Target sequence, a GmrSD restriction endonucleases N-terminal domain-containing protein from Bosea sp. RAC05: MDVLRDVAAGKLVPASFQRPYVWRGPDVEAFWTSITKEWPIGSILIWEPDASVDVSRVGRTRLGPIEPAGEPKGIILDGQNRLATFAWSLRMPGDPMPDLSLLSEAEREVWGSKQLFVFDTHERRARFAHEDEVMGEHLIVPAGIVHDSTKLWPFIRKREKQIDISDEAITWLDHFGKAVRSAQCTTTILDRASPADALDAFRHIARVGVPMSEQDFADAMAWALEDAPAAPSL

Starting binder, a nanobody (VHH) of 118 residues: EVQLQASGGGLVQPGGSLRLSCAASGIVSDIDLTSWYRQAPGKQREVVATIDSGDRTDYQDSVEGRFTISRDMAKNTVYLQMNSLKPEDTAVYFCNAGILSRGKREYWGQGTQVTVSS

Computed backbone of the complex, before any changes:
């Protein structure tokens, strides 16, 4: 719950030396299927650096379409595809896109054509939709905003002025809103961690499933912290 | 099934502060968000601040930085701290609870008068 709030608030960015977003349509659908069935969506590793670290040097400038307004609270070391997918799923019709030249290949394929991920209350399913469909004849809701009633309610009120919305559509939608708000995302926070501690944590997690090599991570950390001591050996 | 009791209004000088309270009773576990609205004489009721069950907040531009919405879950009460009050903040203030999963989706409290006079 709290990590998804931090995503929506623009407080988290991926590490600058992580692989780019690689999820495709089926991965996005599987992510949202897990949330709507209240299944665990996996573990997340967040680094909140100590004061000696310049976060602008170790973090990317955005997570999905979201650019932080100020200095990020934390750096995502594991789980960036899941968190970026949630961030992309917060987009509304007409929201600006990042410069397409700055998107990963996967981001351009899935999100670059102005596709949104939505709950379709007429077809009773979660699906991709072009943004032009969202303000049409049926209540179609960007999937991510259901976690935040301060965004969902104005959207529903606007749509109620434009179309007839049945109680059944609202009940169906509310079921998924509750599932998103209760989504279980195991989050480990390395609070005020040094670069050496962050590397140790990444090394442990990387051996169980992250494709970036430990040496590549160590080299990237050393480069990003150019006046810091040499990265510990892996 | 949800009853809202708004209180804390009054007369205050410009630059002063007031804290409004909206106490909820009844089936309060279903409340998705609570909002403060205000209605000045001759004007339409407008939303001022909103807080949801996860403590996400949203503010009207004219009050952001001066007003703070918060809640006390133990007391089922939502507060609006109004600082640096201006004559244009003079209005009747109403609290509103939204419950998405119900046929009646909004509940209103009685108004409380706020007057900022020079």
């Amino acid at each position: 719950m709290d990590v998804l709030r931090d995503v929506a608030a623009g407080k988290l960015v991926p590490a600058s030396f992580q692989r780019p977003y690689v999820w495709r349509g089926p991965d996005v659908e599987a992510f949202w299927t897990s949330i709507t069935k209240e299944w665990p969506i996996g573990s997340i590793l967040i680094w909140e650096p100590d004061a000696s670290v310049d976060v602008s040097r170790v973090g990317r400038t955005r997570l999905g379409p979201i650019e932080p307004a100020g200095e990020p609270k934390g750096i995502i070391l594991d789980g960036q595809n899941r968190l970026a997918t949630f961030a992309w799923s917060l987009r509304m019709p007409g929201d600006p896109m990042p410069d397409l030249s700055l998107l990963s290949e996967a981001e351009r394929e899935v999100w670059g054509s102005k596709q949104l991920f939505v709950f379709d209350t007429h077809e009773r399913r979660a699906r991709f939709a072009h943004e032009d469909e969202v303000m049409g004849e049926h209540l179609i809701v960007p999937a991510g905003i259901v976690h935040d009633s301060t965004k969902l309610w104005p959207f529903i009120r606007k749509r109620e002025k434009q179309i007839d919305i049945s109680d059944e559509a609202i009940t169906w939608l509310d079921h998924f809103g509750k599932a998103v708000r209760s989504a279980q995302c195991t989050t480990t926070i390395l609070d005020r961690a040094s670069p050496a501690d962050a590397l140790d944590a990444f090394r442990h997690i990387a051996r169980v499933g992250v494709p970036m090599s430990e040496q590549d991570f160590a080299d990237a950390m050393a480069w990003a912290l150019e006046d810091a001591p040499a990265a510990p050996s892996l | 099934e949800v009853q809202l009791q708004a209180s804390g209004g009054g007369l205050v000088q410009p630059g002063g502060s007031l804290r409004l309270s909206c106490a909820a009773s009844g089936i309060v576990s279903d409340i998705d968000l609570t909002s403060w609205y205000r209605q000045a004489p001759g004007k339409q009721r407008e939303v001022v601040a909103t807080i949801d069950s996860g403590d996400r907040t949203d503010y009207q531009d004219s009050v952001e930085g001066r007003f703070t919405i918060s809640r006390d879950m133990a007391k089922n009460t939502v507060y609006l701290q109004m600082n640096s009050l201006k004559p244009e903040d003079t209005a009747v203030y109403f609290c509103n609870a939204g419950i998405l999963s119900r046929g009646k989706r909004e509940y209103w409290g009685q108004g409380t008068q706020v007057t900022v006079s020079s």

The site is mostly helical. On the target, Trp153 offers a broad aromatic surface, with polar Ser149 and Thr150, hydrophobic Ile170, and charged Arg157, Glu160, Asp167 and Asp174 nearby. Target Arg5 and a loop bearing His147 and Asp148 extend the site. Of the nanobody's three variable loops, CDR1 and CDR3 meet Trp153, while CDR2 faces Arg5 and the stretch from His147 to Thr150. The binder's framework contributes Tyr37, hydrogen-bonded to target Arg157.

Residues are numbered sequentially along each chain, not by an antibody scheme. Every structure here is computed, and each change in binding is a prediction rather than a measurement. Each trial modifies the incumbent, the best design so far, and replacements are carried forward only when they improve on it.

## Trial 1: Gly54 to His, Gly98 to Leu

Binder Gly54, in CDR2, hydrogen-bonds through its backbone to target Arg5, and Gly98, in CDR3, grazes target Trp153. With both replaced, computed binding stays about level, so the starting design remains the incumbent.

Leu98 rests against Trp153, but His54 lacks the Arg5 bond. Elsewhere, binder Asp32 gains a salt bridge to target Lys178, while binder Asp52 loses its bond to the backbone of target Ser149. Gains and losses may cancel.

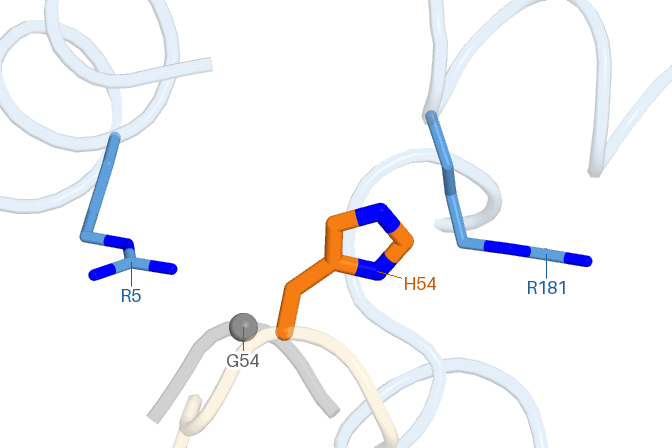
Gly54 to His near target Arg5 and Arg181, with the old residue in gray, the new in orange and the target's residues in blue. The close-ups each come from a single predicted structure, whose polar contacts are dashed; some don't hold up in repeat predictions, and the text doesn't count them.

## Trial 2: Arg56 to Lys

Arg56 in CDR2 lies against target Arg5, His147 and Asp148 and hydrogen-bonds to the His147 backbone, although it shares Arg5's charge. The modelled interaction gets weaker with lysine.

The variant cannot be placed reliably, so its contacts are unknown. Since lysine is also positive, arginine's reach and flat guanidinium group probably matter beyond charge alone.

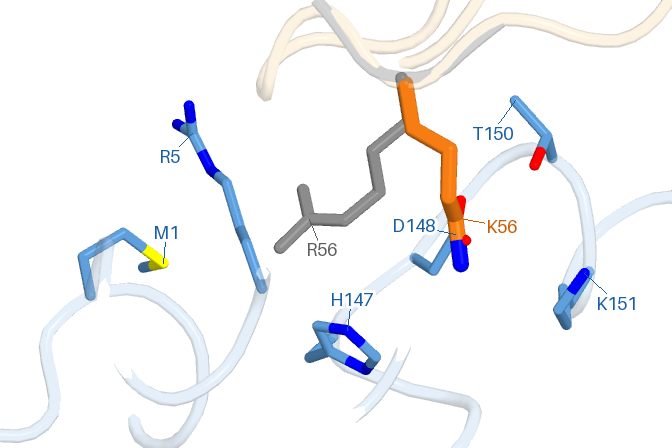
Arg56 to Lys, laid onto the incumbent's pose, near target Arg5, His147 and Asp148.

## Trial 3: Leu33 to Tyr, Ile99 to Pro

Leu33 in CDR1 nestles against target Ser149 and Trp153, whereas Ile99 in CDR3 only brushes Trp153. Computed binding goes down sharply.

No dependable arrangement emerges. Tyrosine may be too bulky for leucine's place, or proline may distort CDR3; the trial cannot separate these possibilities.

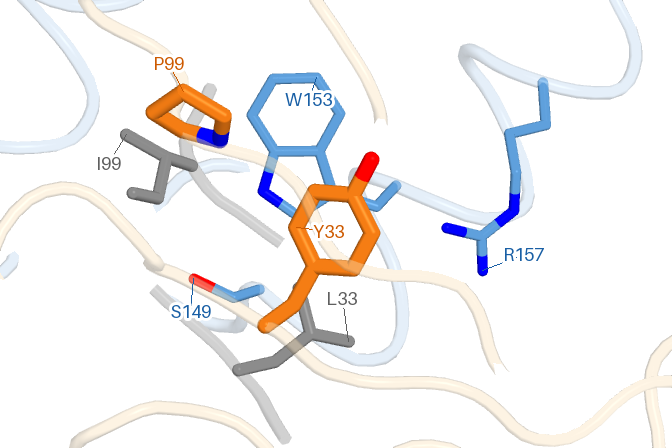
Leu33 to Tyr and Ile99 to Pro, with target Ser149, Trp153 and Arg157.

## Trial 4: Asp52 to Ser

Asp52 in CDR2 contacts target Ser149 and hydrogen-bonds to its backbone, but sits near the similarly charged target Asp148. Serine makes the modelled interaction weaker.

The new geometry is uncertain. A carboxylate is a good partner for a backbone amide, and that bond may be worth more than relief from the neighbouring negative charge.

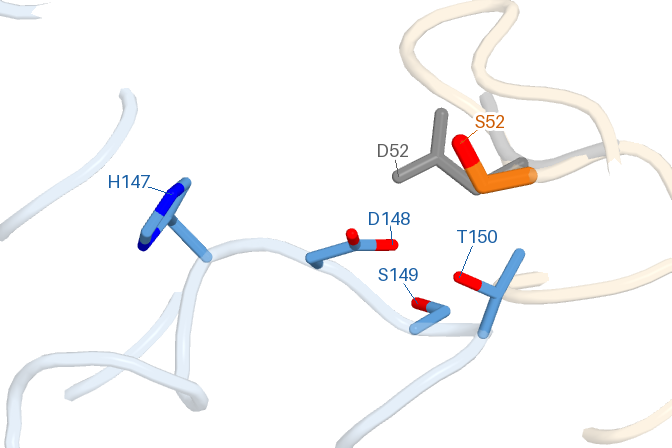
Asp52 to Ser beside target His147, Asp148, Ser149 and Thr150.

## Trial 5: Ile99 to Val

This replacement shortens a CDR3 side chain that hardly reaches target Trp153. Computed binding is essentially unchanged, and isoleucine stays.

Valine makes the same marginal contact, suggesting that the extra carbon does little. Binder Asp32 gains hydrogen bonds to target Ser149 and Trp153 and moves clear of target Asp174, without evident benefit.

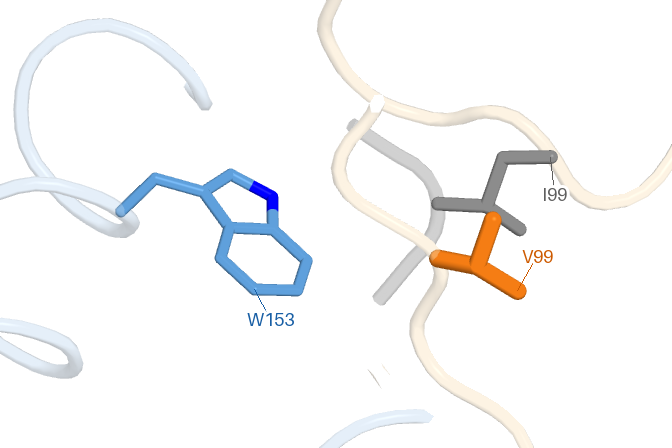
Ile99 to Val next to target Trp153.

## Trial 6: Leu33 to Gly, Asp58 to Glu

Binder Leu33 covers part of target Ser149 and Trp153, while Asp58 in CDR2 skims target Thr150. The modelled interaction gets much weaker.

There is no trustworthy structure to inspect. Removing leucine's hydrophobic side chain is a plausible cause, but here, as in trial 3, a second replacement could share the responsibility.

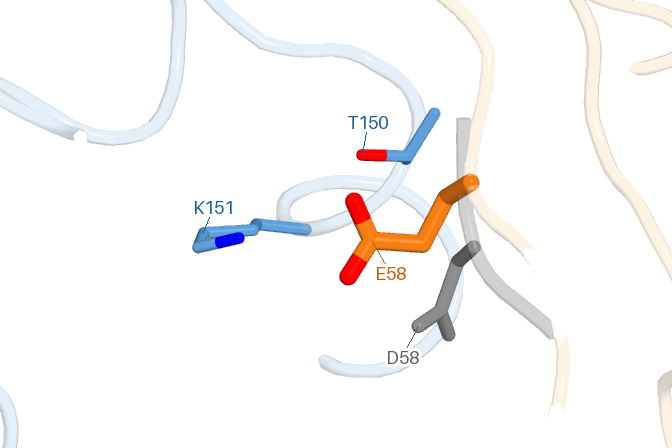
Asp58 to Glu near target Thr150 and Lys151.

## Trial 7: Gly98 to Asp

Binder Gly98, in glancing contact with target Trp153, receives an acidic side chain. Computed binding goes down.

The variant's placement is unresolved. Leucine was accommodated here in trial 1, so the difficulty is probably less one of size than of stripping water from a charge beside an aromatic ring.

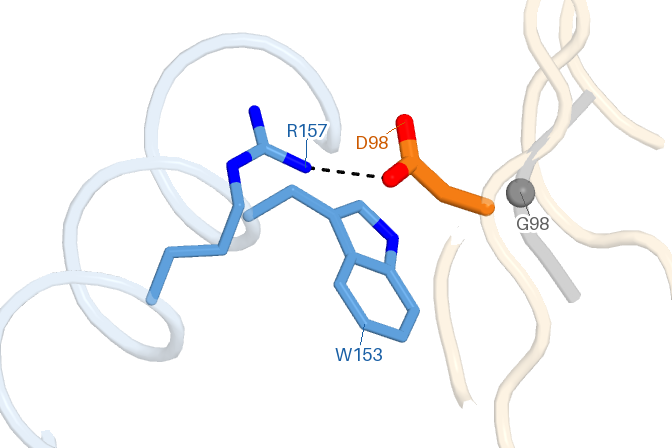
Gly98 to Asp with target Trp153 and Arg157.

## Trial 8: Asp32 to Asn, Gly54 to Asp

Asp32 in CDR1 sits close to another acid, target Asp174, and binder Gly54 makes its backbone bond to target Arg5. The modelled interaction gets stronger, and both replacements enter the incumbent.

Asn32 lightly touches target Ser149 and Asp174, while Asp54 preserves the Arg5 bond. Neutral asparagine likely eases repulsion, and the new aspartate may suit the positive surroundings of Arg5. Neither can be credited alone.

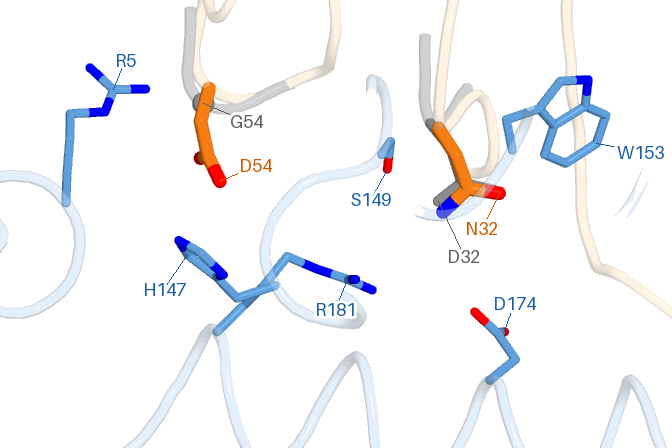
Asp32 to Asn and Gly54 to Asp among target Arg5, Ser149, Asp174 and Arg181.

## Trial 9: Asp52 to His, Asp55 to Met

Binder Asp52 now contacts target Thr150 as well as Ser149, still bonding to the latter's backbone. Its CDR2 neighbour Asp55 just reaches target Arg5. Computed binding goes down a long way.

No reliable contacts can be assigned. The result fits a role for the Asp52 carboxylate, though added bulk or the loss of an acid near Arg5 could also contribute.

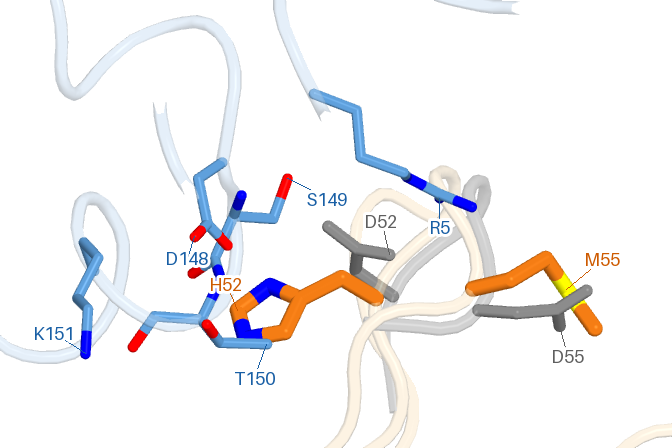
Asp52 to His and Asp55 to Met, overlaid on the incumbent's pose, near target Arg5, Asp148, Ser149 and Thr150.

## Trial 10: Asn96 to His

Asn96, at the base of CDR3, has no consistent contact with the target. With histidine, computed binding goes up, giving a new incumbent.

His96 lies against target Trp153. Its larger ring plausibly reaches aromatic surface that asparagine leaves uncovered.

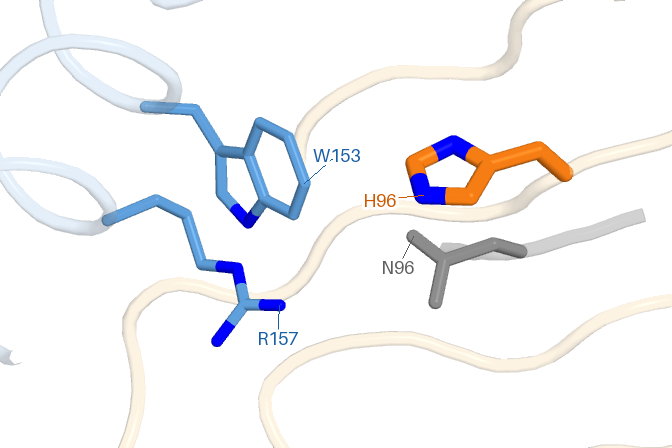
Asn96 to His near target Trp153 and Arg157.

## Trial 11: Asn32 to Ser

In this incumbent, binder Asn32 only grazes target Ser149. The modelled interaction holds about steady, and asparagine is retained.

Serine touches Ser149 just as lightly. In this pose, either small neutral polar residue seems adequate.

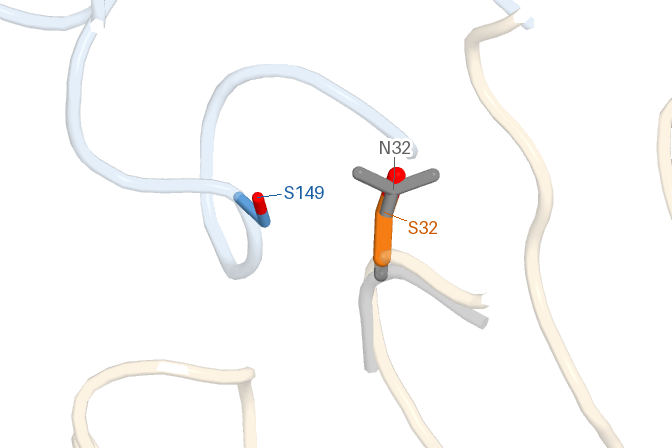
Asn32 to Ser beside target Ser149.

## Trial 12: Arg105 to Lys

Arg105 in CDR3 lies along target Arg157 and Glu160, forms a salt bridge with Glu160, and bonds through its backbone to target Trp153. The modelled interaction gets stronger, so Lys105 joins the incumbent.

The binder shifts, and Lys105 pairs with target Asp167. Binder Asn32 gains hydrogen bonds to target Ser149 and Trp153, and Leu33 settles against Ser149. Meanwhile, binder Thr50 and Asp52 lose their packing with target Thr150, as does His96 with Trp153. The benefit may come from this wider rearrangement as much as from lysine's own contact.

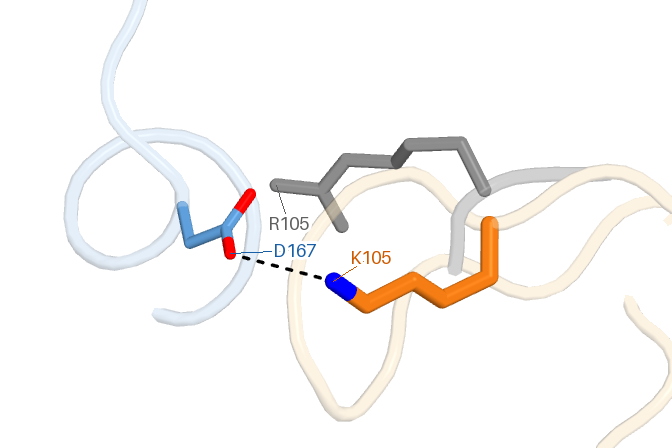
Arg105 to Lys near target Asp167, with the previous binder laid onto the new pose.

## Trial 13: Arg56 to Ser

Binder Arg56 still leans on target Arg5 and Asp148, close to the positive charges of both Arg5 and target Arg181. Computed binding goes down steeply.

The complex has no well-defined arrangement. Together with trial 2, this suggests that arginine's packing outweighs its repulsion, with lysine a partial substitute and serine far too short.

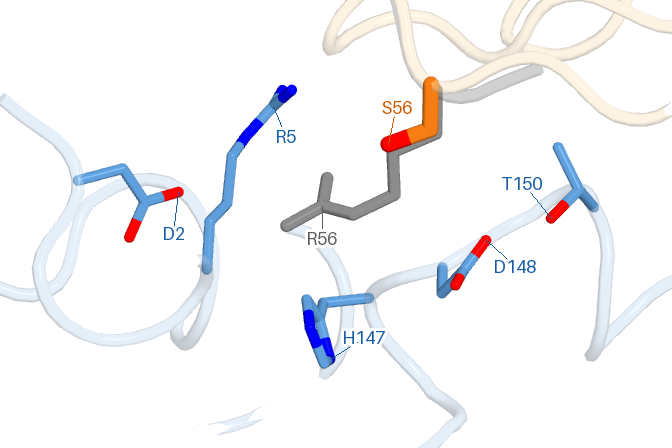
Arg56 to Ser, superposed on the incumbent's pose, near target Arg5, His147 and Asp148.

## Trial 14: Ser53 to Tyr, Gly98 to Pro

Ser53 in CDR2 has a faint contact with target Arg181, as binder Gly98 does with target Trp153. The pair makes the modelled interaction far weaker.

Tyr53 finds no lasting partner. Pro98 presses on Trp153 and binder Arg56 gains a salt bridge to target Asp148, but binder Asn32 loses its hydrogen bonds and Leu33 leaves target Thr150. Proline's rigidity may disturb the fit around Trp153, although tyrosine's part cannot be excluded.

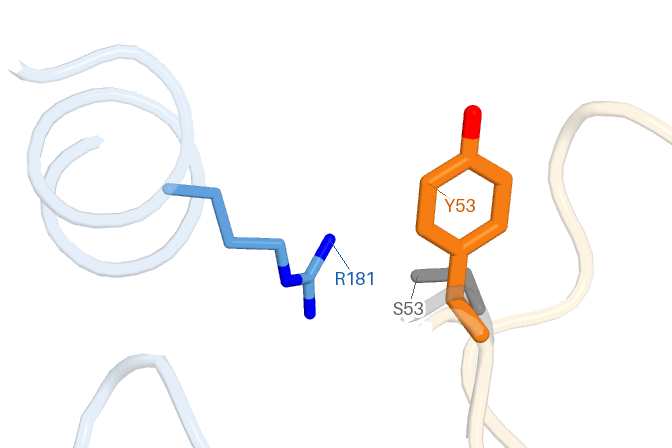
Ser53 to Tyr with target Arg181.

## Trial 15: Asp54 to Glu, Glu106 to Tyr

By now binder Asp54 forms a salt bridge with target Arg181 besides its backbone bond to Arg5. Glu106 in CDR3 rests on target Trp153 and pairs with target Arg157. Computed binding goes down greatly.

The variant's position is too uncertain to interpret. Tyrosine cannot reproduce the Arg157 salt bridge, and the longer glutamate may fit Arg181 poorly; either could account for the loss.

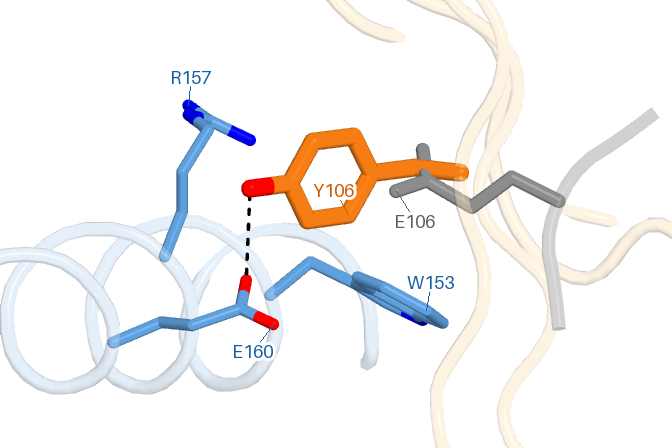
Glu106 to Tyr among target Trp153, Arg157 and Glu160.

## Trial 16: Ser53 to Thr

Binder Ser53, at the fringe of target Arg181, gains a methyl group. Computed binding scarcely moves, and the incumbent stands.

Thr53 remains equally peripheral. Binder Arg56 gains a salt bridge to target Asp148, perhaps offsetting the loss of binder Asp58's contact with target Thr150 and His96's hydrogen bond to target Arg157.

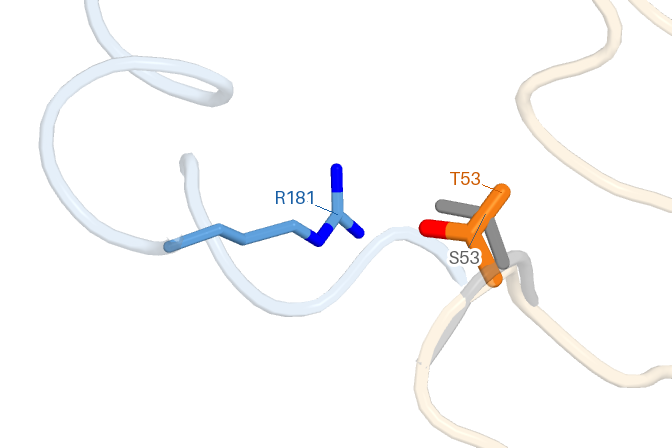
Ser53 to Thr beside target Arg181.

## The final design and what the target wants

The best design is the incumbent from trial 12, carrying Asp32 to Asn, Gly54 to Asp, Asn96 to His and Arg105 to Lys. Its modelled interaction is far stronger than the starting design's, and its interface is predicted with confidence.

Final sequence: EVQLQASGGGLVQPGGSLRLSCAASGIVSDINLTSWYRQAPGKQREVVATIDSDDRTDYQDSVEGRFTISRDMAKNTVYLQMNSLKPEDTAVYFCHAGILSRGKKEYWGQGTQVTVSS

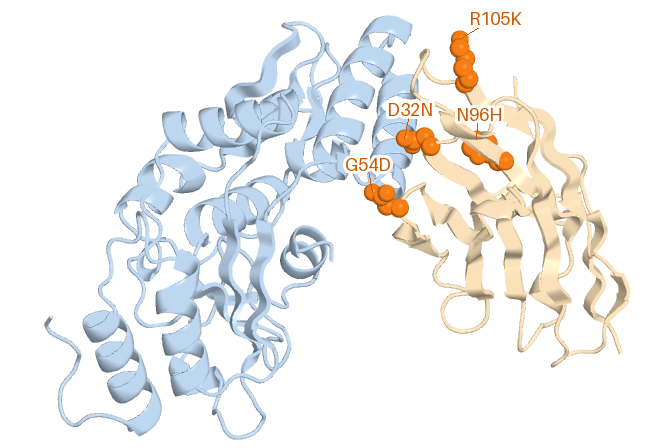
The final complex, with the target in pale blue, the binder in pale orange and side chains that differ from the start as orange spheres.

The predictions favor nonpolar cover for target Trp153, bordered by polar bonds. Binder Leu33 and Leu100 supply that cover, along with the side chains of Lys104 and Glu106, and Leu100 and Lys104 also meet target Ile170. Binder position 32 appears to suit a neutral polar residue, with asparagine bonding to target Ser149 and Trp153. Histidine is preferred to asparagine at 96, where it ends up joining Tyr37 in bonding to target Arg157.

Around this centre, the favored design matches charges: binder Glu106 with target Arg157, Lys104 with target Glu160, Lys105 with target Asp167, and Asp54 with target Arg181. Of these positions, only 105 is tested alone, and there lysine is preferred to arginine. In CDR2, the predictions favor keeping Asp52, which bonds to the target Ser149 backbone, and Arg56, which lies against target Arg5 and Asp148, even though each sits near a like charge.

They argue against serine at binder position 52, lysine or serine at 56, and aspartate at 98. More tentatively, since the evidence comes from paired replacements, they discourage resizing Leu33, putting proline at 98 or 99, and giving up Glu106. Conservative replacements at the peripheral positions 53 and 99 make little predicted difference.